# Minibinder edits against a halobacterial twin-arginine translocation signal domain-containing protein

The target is a twin-arginine translocation signal domain-containing protein from Halobacteria.

Target sequence: MTGSDPTSRRRVLTTLGTGIAAAAAGCLGSQDGLGGQPTYEDGTVSGINESNASNRSASEMTTASSLAQQEPSSSVTPLDPISLRSHEFVVESGYLGSTIQGTVENTGSDRIQTVEVRTRVYDDAGNMLGRYLASTGDLNGGSTWEFQVIVLEAPSDVASYDITVLGTPS

Starting minibinder sequence: QEENLSPKERRRYLKELVKILLSVKKEARRRFREENPNFLMQNPEDRKKVLRELREKLEELSDEYPESVLRETFRAMKNYLQ

Predicted complex (target, then binder):
């Protein structure tokens, strides 16, 4: 009788702490399992000063929070024909407040059913403050999408961000 | 206005209305795509059809919510969808 206790400590044993293995082979390209891992592109926050550091009002925060409540799609993956052409941190008035805006192009010929931009924002110590996204449907080949991601942190709290774009495979 | 809207009530109404309109937008887009496979939210004319559905929903709700909140919510949704 094998005395191992399968119930007890399987998960504890795999408490591998942190990414021990994958690192070695991560760059090999098509890790299958339904697509590769996203690669995030860094972004900086500049141009924030006393004149545009105002926070949202409570009502504006309620509106922004409600619009920002979106879940990442499980059907999107990095795709070669999707090109993130530009992105920048932009402070808008009203409920929009802190935003990340830019353009995505479908450089291929096929329509992409869903295109999703994902962002992560950080403070000046490198702590992640939040994750935010935007998506659009049916981006035709050769077309561009001007995206706007609502960020819930005050402009003065965000020191940097990173961003990626994903789409449904055809 | 005869209704004194506390800040807490205003925020509750905004949250409720935004959720309702997001649901209407999702369903309207689904229906329009079923009727016309070439329907696209990036197309301004198609987007106007969705905005019309949102306005119609808010008109249905006009007796249940303060007008100022309905107006604010529609403006926010219109900007959100541009």
């Amino acid at each position: 009788m094998t005395g191992s206790d399968p119930t007890s400590r399987r998960r504890v044993l795999t408490t591998l702490g942190t990414g021990i293995a994958a690192a070695a082979a991560g760059c090999l390209g098509s890790q299958d399992g339904l697509g590769g891992q996203p690669t995030y592109e860094d972004g900086t926050v500049s141009g924030i000063n006393e004149s545009n550091a105002s926070n949202r009002s409570a009502s504006e925060m309620t509106t922004a929070s409600s619009l920002a409540q979106q879940e990442p799609s499980s059907s999107v993956t990095p795709l070669d024909p999707i090109s993130l052409r530009s992105h920048e941190f932009v402070v808008e008035s009203g409920y929009l407040g802190s935003t990340i805006q830019g353009t995505v192009e479908n450089t291929g010929s096929d329509r992409i059913q869903t295109v999703e931009v994902r962002t992560r924002v950080y403070d000046d110590a490198g702590n992640m403050l939040g994750r935010y996204l935007a998506s659009t449907g049916d981006l035709n080949g050769g077309s561009t999408w001007e995206f706007q991601v609502i960020v819930l942190e005050a402009p003065s709290d965000v020191a940097s961000y990173d961003i990626t774009v994903l789409g449904t495979p055809s | 206005q005869e209704e004194n809207l506390s800040p807490k009530e205003r925020r509750r109404y905004l949250k409720e209305l935004v959720k309702i309109l997001l649901s209407v937008k999702k369903e309207a887009r689904r229906r329009f795509r079923e009727e016309n496979p070439n329907f696209l939210m990036q197309n301004p004319e198609d987007r106007k059809k969705v905005l019309r559905e949102l306005r119609e929903k808010l008109e249905e709700l006009s007796d249940e919510y303060p007008e100022s909140v309905l107006r604010e919510t529609f403006r926010a949704m219109k900007n959100y969808l541009q």

All structures and outcomes here are computed, not measured, with each predicted complex scored at its interface.

Trial 1. The edits are K15H and R29V, both in the binder's first helix, where K15 grazes target T62 and S66 and R29 grazes target G137. The variant is predicted to bind more weakly than the starting sequence, which remains the parent sequence. No reliable placement on the target emerges. The two long, positive side chains may matter more than their light contacts suggest.

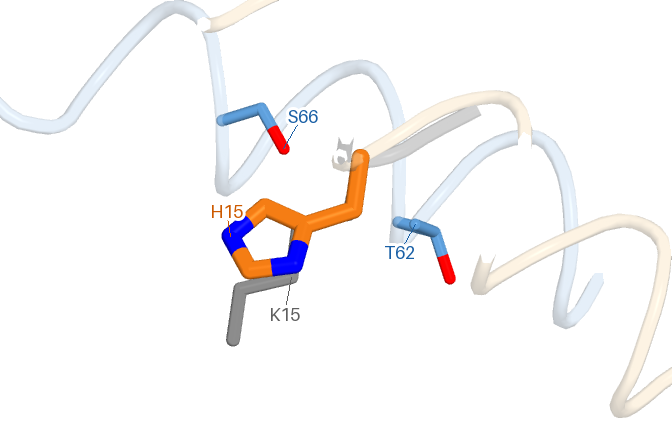
K15H near target T62 and S66, overlaid on the parent pose, with the old side chain gray, the new one orange and target residues blue. The close-ups each come from a single predicted structure, whose polar contacts are dashed; the text counts only contacts that most of the models share.

Trial 2. K15L is paired with A76F. Binder K15 lightly touches target T62 and S66, while A76, in helix 3, rests against target Y95 and hydrogen-bonds to it through the backbone. By the score, the pair is far inferior to the parent sequence. The model cannot dock it with confidence. A phenyl ring may be too bulky at position 76, though losing the lysine could also be responsible.

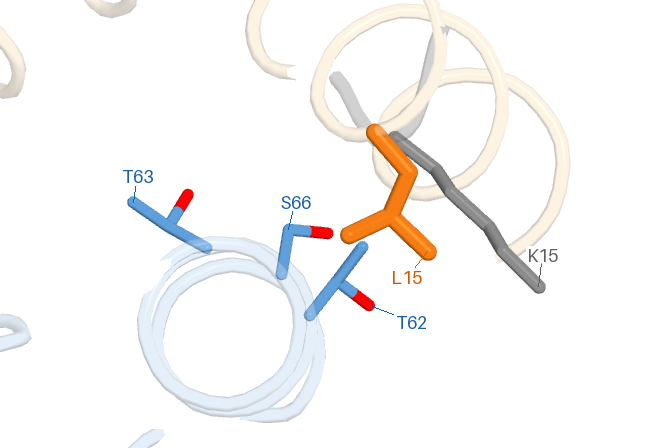
K15L overlaid on the parent pose, with target T62, T63 and S66.

Trial 3. L14V and R33Y alter helix 1. Binder L14 lies against target S59, and R33 leans on target D138 and forms a salt bridge with it. Predicted binding is weaker, and the arrangement of the complex is uncertain. Tyrosine cannot supply the positive charge that complements the aspartate, a plausible cost, and valine has less reach than leucine.

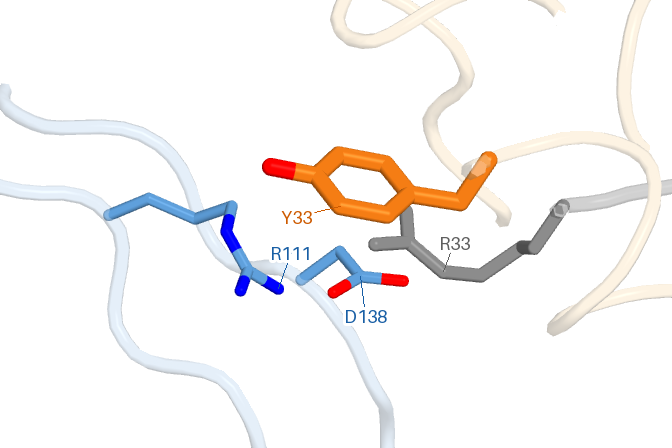
R33Y beside target R111 and D138.

Trial 4. V18P replaces a helix 1 valine that contacts target S66 and L67, and L40I replaces a loop leucine that contacts target D138. The result is inferior by the score, with no dependable binding mode. Proline lacks the amide hydrogen that a helix uses for its backbone bonds, making it the likelier cause, although neither edit is tested alone.

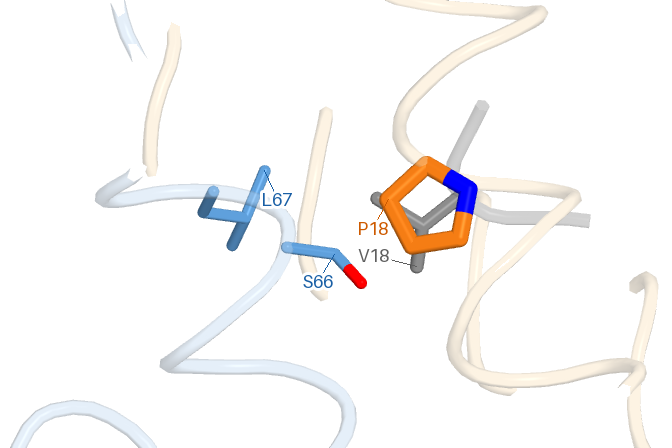
V18P beside target S66 and L67.

Trial 5. The edits are K48E, at a helix 2 position with no consistent target contact, and M77F, at a helix 3 methionine that only brushes target L67. This variant is predicted to bind much more tightly and becomes the parent sequence. F77 now sits against L67, while E48 makes no lasting contact. Elsewhere, binder R29, R33 and Q42 gain packing against target G137, R111 and W145, respectively. A rigid ring probably covers the leucine better than a flexible methionine does, but the charge reversal may contribute too.

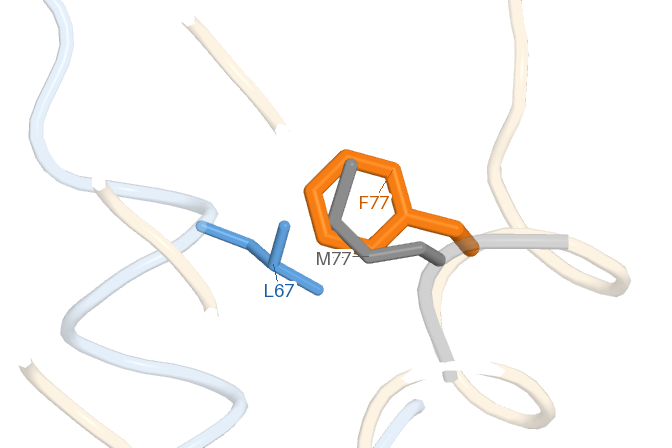
M77F beside target L67.

Trial 6. N79V and Q82Y change the binder's C-terminal end. N79 in helix 3 touches target Y95, the terminal Q82 touches target W145, and both hydrogen-bond with target Q148. The score puts the variant far below the parent sequence, and its position on the target is unresolved. Valine's modest helix propensity or tyrosine's bulk might disturb this end of the interface.

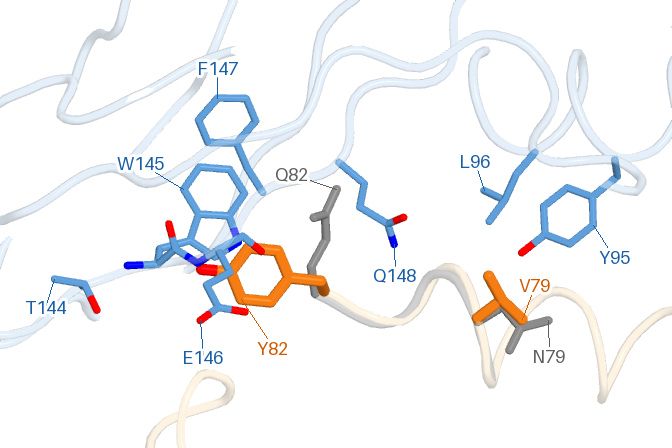
Q82Y and N79V overlaid on the parent pose, with target residues including Y95, W145 and Q148.

Trial 7. F77L and Y80L replace two aromatic residues of helix 3. Both contact target L67, and Y80 also reaches target Q148 and I150. Much weaker binding is predicted. The binder adopts a different pose, with both leucines against target T62. The shift suggests that the rings help hold helix 3 over L67, and that smaller hydrophobic side chains cannot stand in for both.

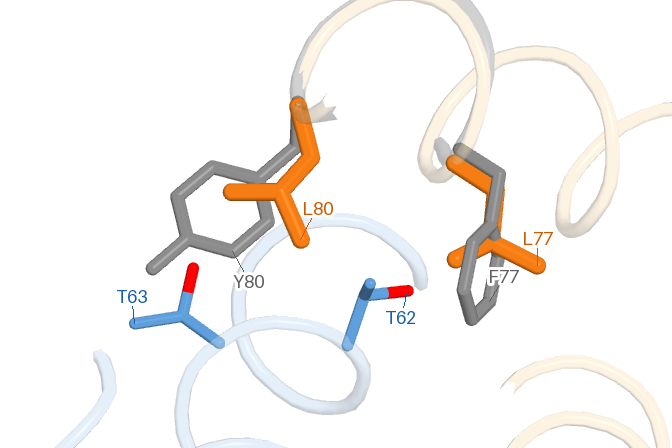
Y80L and F77L with target T62 and T63, the parent binder overlaid on the variant's pose.

Trial 8. E72D shortens a helix 3 glutamate that hydrogen-bonds to target S59. Q82W enlarges the terminal residue, which meets target W145 and bonds to the backbone of target Q148. The combination is far inferior by the score and yields no trustworthy complex. Aspartate may fall short of S59, or, as trial 6 also allows, an aromatic residue may fit poorly at position 82.

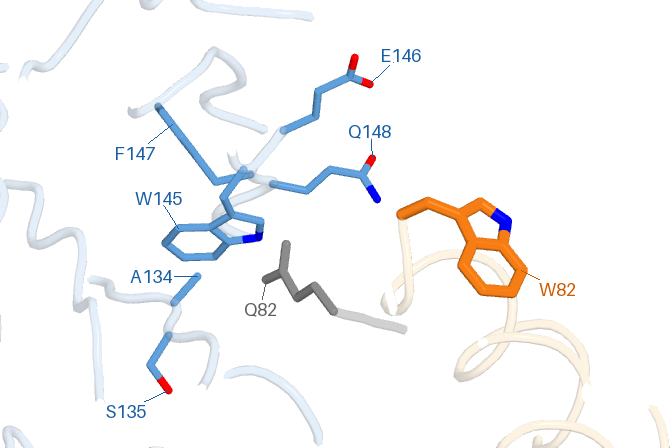
Q82W overlaid on the parent pose, with target residues including S135, W145 and Q148.

Trial 9. M41H changes a binder loop residue that skims target T136, and F77M restores methionine where the ring lies on target L67. The variant is predicted to bind far more weakly, and cannot be placed reliably. This agrees with a useful role for F77. However, the starting sequence docks with M77, so the histidine may share the blame.

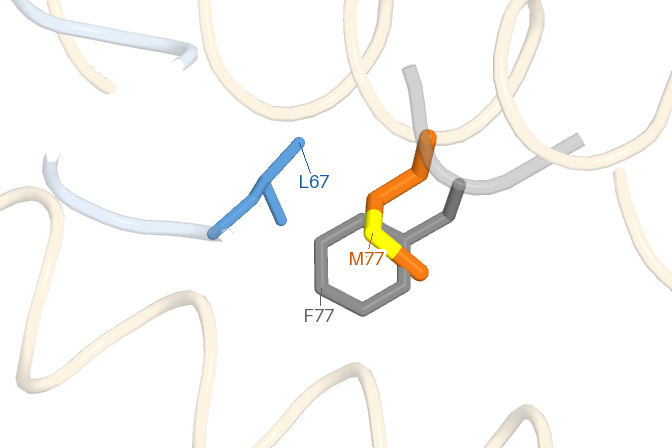
F77M beside target L67.

Trial 10. V24Q, L40S and A76I come together. Binder V24 in helix 1 has no persistent target contact, L40 rests on target D138, and A76 has its packing and backbone bond with target Y95. The variant is superior by the score, and all three edits are carried forward. I76 keeps the Y95 interactions and adds packing on target T63, S40 hydrogen-bonds to the D138 backbone, and Q24 stays out of the interface.

Binder R11 and L22 also gain contact with target S59 and L67, respectively, and the backbone of binder F39 bonds to target R111. Binder N79 and Y80 lose their contacts with target Q148, and R33 stops packing against R111. Isoleucine plausibly fills space that alanine leaves open, and serine may suit the polar surroundings of D138, but their shares cannot be separated.

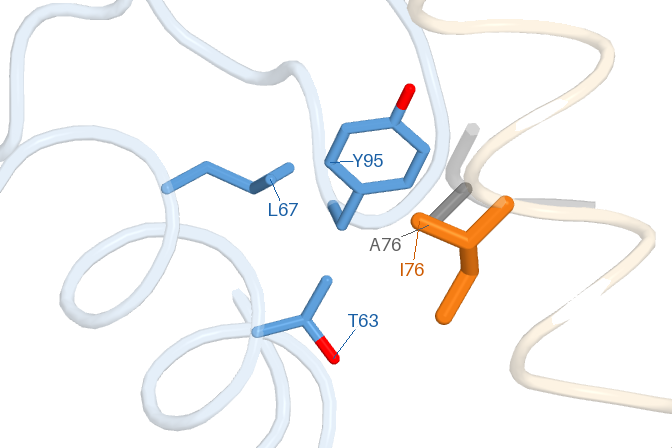
A76I among target T63, L67 and Y95.

Trial 11. K26R alters a helix 1 position without regular target contact, and N79K replaces the asparagine that touches and hydrogen-bonds to target Y95. Tighter binding is predicted, making this the parent sequence. K79 lies against target L96, R26 finds no steady partner, and binder Y80 loses a hydrogen bond to target Q70. The hydrocarbon part of lysine may suit the leucine, though the contacts do not clearly explain the gain.

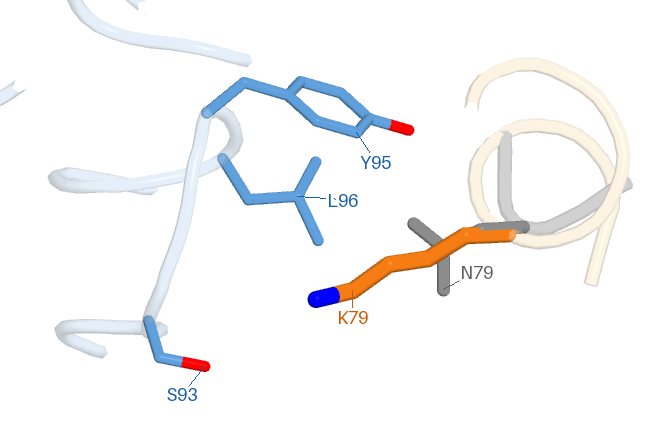
N79K near target S93, Y95 and L96.

Trial 12. K15L is combined with Y80F. Binder K15 still just reaches target T62 and S66, while Y80 lies on target L67 and makes a backbone hydrogen bond to target Y95. This pair is far inferior by the score, leaving the binding mode in doubt. Trials 1 and 2 also replace K15 and lack a clear pose, which points to a role for the lysine that its slight contacts do not reveal.

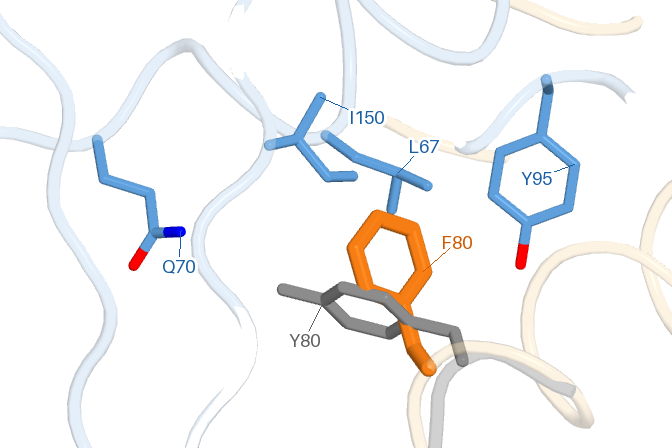
Y80F overlaid on the parent pose, with target L67, Q70, Y95 and I150.

Trial 13. R33Q neutralizes the arginine that pairs with target D138 and sits near the likewise positive target R111. I76Y replaces the isoleucine lying against target T63 and Y95. Modelled binding is much weaker, and no convincing pose is found. Either edit could account for this: position 33 loses its charge, as in trial 3, and position 76 gains a ring, as in trial 2.

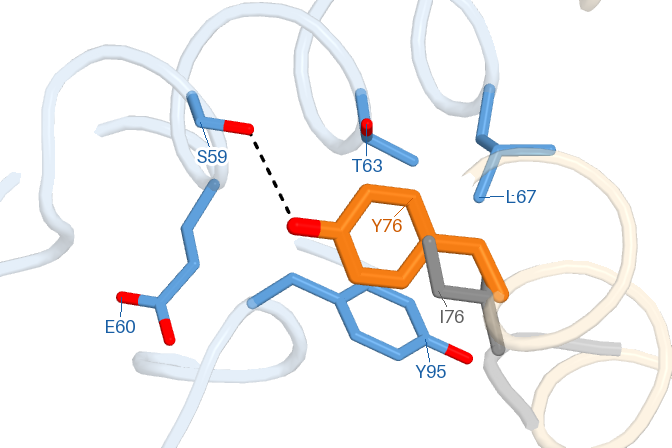
I76Y with target S59, E60, T63, L67 and Y95.

Trial 14. M41L, Q42E and P66A all fall in binder loops. M41 grazes target T136 and G137, Q42 hydrogen-bonds to T136 and nestles against target L139 and W145, and P66 has no stable contact. The variant is far inferior to the parent sequence by the score, and its docking is uncertain. Glutamate lacks glutamine's hydrogen-bond donor and would bring negative charge near target D138, a possible cause alongside altered loop shape.

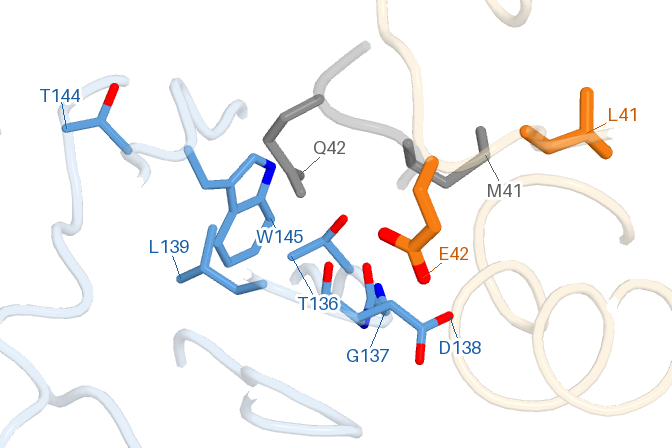
Q42E and M41L overlaid on the parent pose, with target residues including T136, D138, L139 and W145.

Trial 15. V18S and L22H change successive turns of helix 1. Both original residues contact target L67, and V18 also meets target S66. The prediction is for far weaker binding, without a well-defined complex. More polar side chains probably break up the hydrophobic cover that this helix helps form over L67.

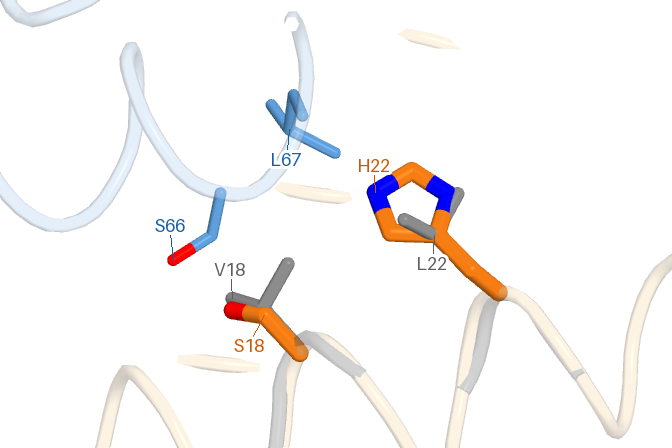
L22H and V18S overlaid on the parent pose, with target S66 and L67.

Trial 16. The edits are R29L, R33K and Y80F. Both arginines form salt bridges with target D138, and Y80 contacts target L67 and Y95. By the score, the result is far inferior. K33 keeps its salt bridge, but L29 no longer engages the target. F80 lies against target L67 and I150 without the backbone bond to Y95. The missing R29 bridge, the changes at position 80, or both may explain the drop.

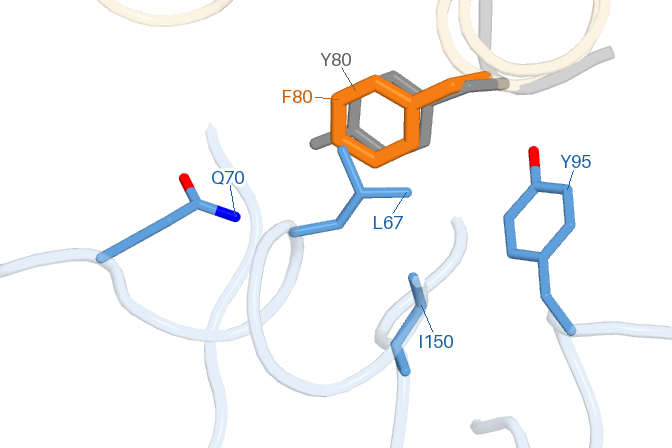
Y80F among target L67, Q70, Y95 and I150.

Trial 17. N38D changes a binder loop residue that brushes target R111 and N140, and K79E reverses the charge of the lysine resting on target L96. The variant is predicted to bind more weakly, so the parent sequence stays. D38 keeps the same faint contacts, and E79 shifts to target Y95. Binder R33 is no longer close to R111, but R29 loses its salt bridge to target D138. That loss may outweigh the relief from charge repulsion.

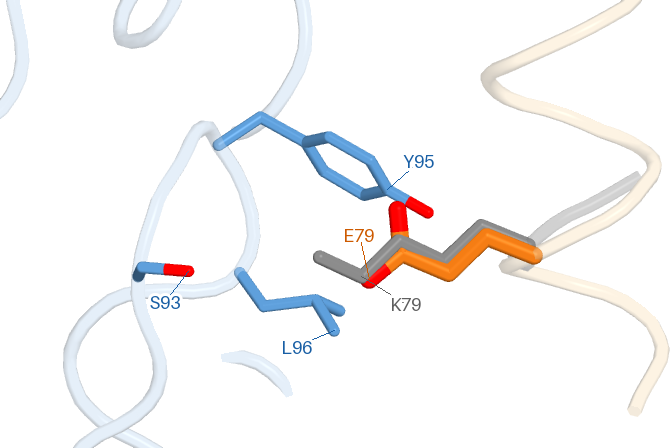
K79E near target S93, Y95 and L96.

The best design overall is the one from trial 11. It carries V24Q, K26R, L40S, K48E, A76I, M77F and N79K, has a confidently modelled interface, and is predicted to bind much more tightly than the starting sequence.

Final sequence: QEENLSPKERRRYLKELVKILLSQKREARRRFREENPNFSMQNPEDREKVLRELREKLEELSDEYPESVLRETFRIFKKYLQ

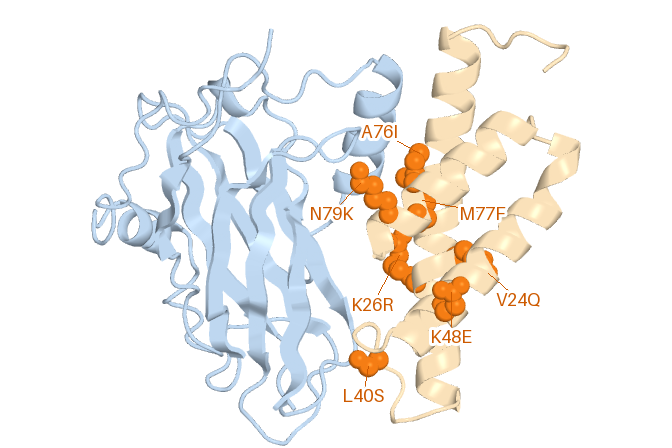
The final complex, with the target pale blue, the binder pale orange and side chains that differ from the start as orange spheres.

The predictions favor a binder that covers target L67 with hydrophobic side chains from two helices: aliphatic V18 and L22, and aromatic F77 and Y80. Beside them, the preferred design has a medium-sized hydrophobic residue, I76, against target T63 and Y95, and the long side chain of K79 against target L96.

At the polar patch, the predictions favor positive R29 and R33 paired with target D138, and a small hydrogen-bonding residue, S40, at that aspartate's backbone. The binder backbone at P37 and F39 bonds to target R111, and the neutral amide Q42 bonds to target T136 while lying against target L139 and W145.

The predictions disfavor variants with proline or polar residues at the L67 patch, smaller residues at binder position 77, aromatic residues at 76 or 82, lost positive charge at 15, 29 or 33, or acids at 38, 42 or 79. Because every trial combines edits, each single-position preference is an inference.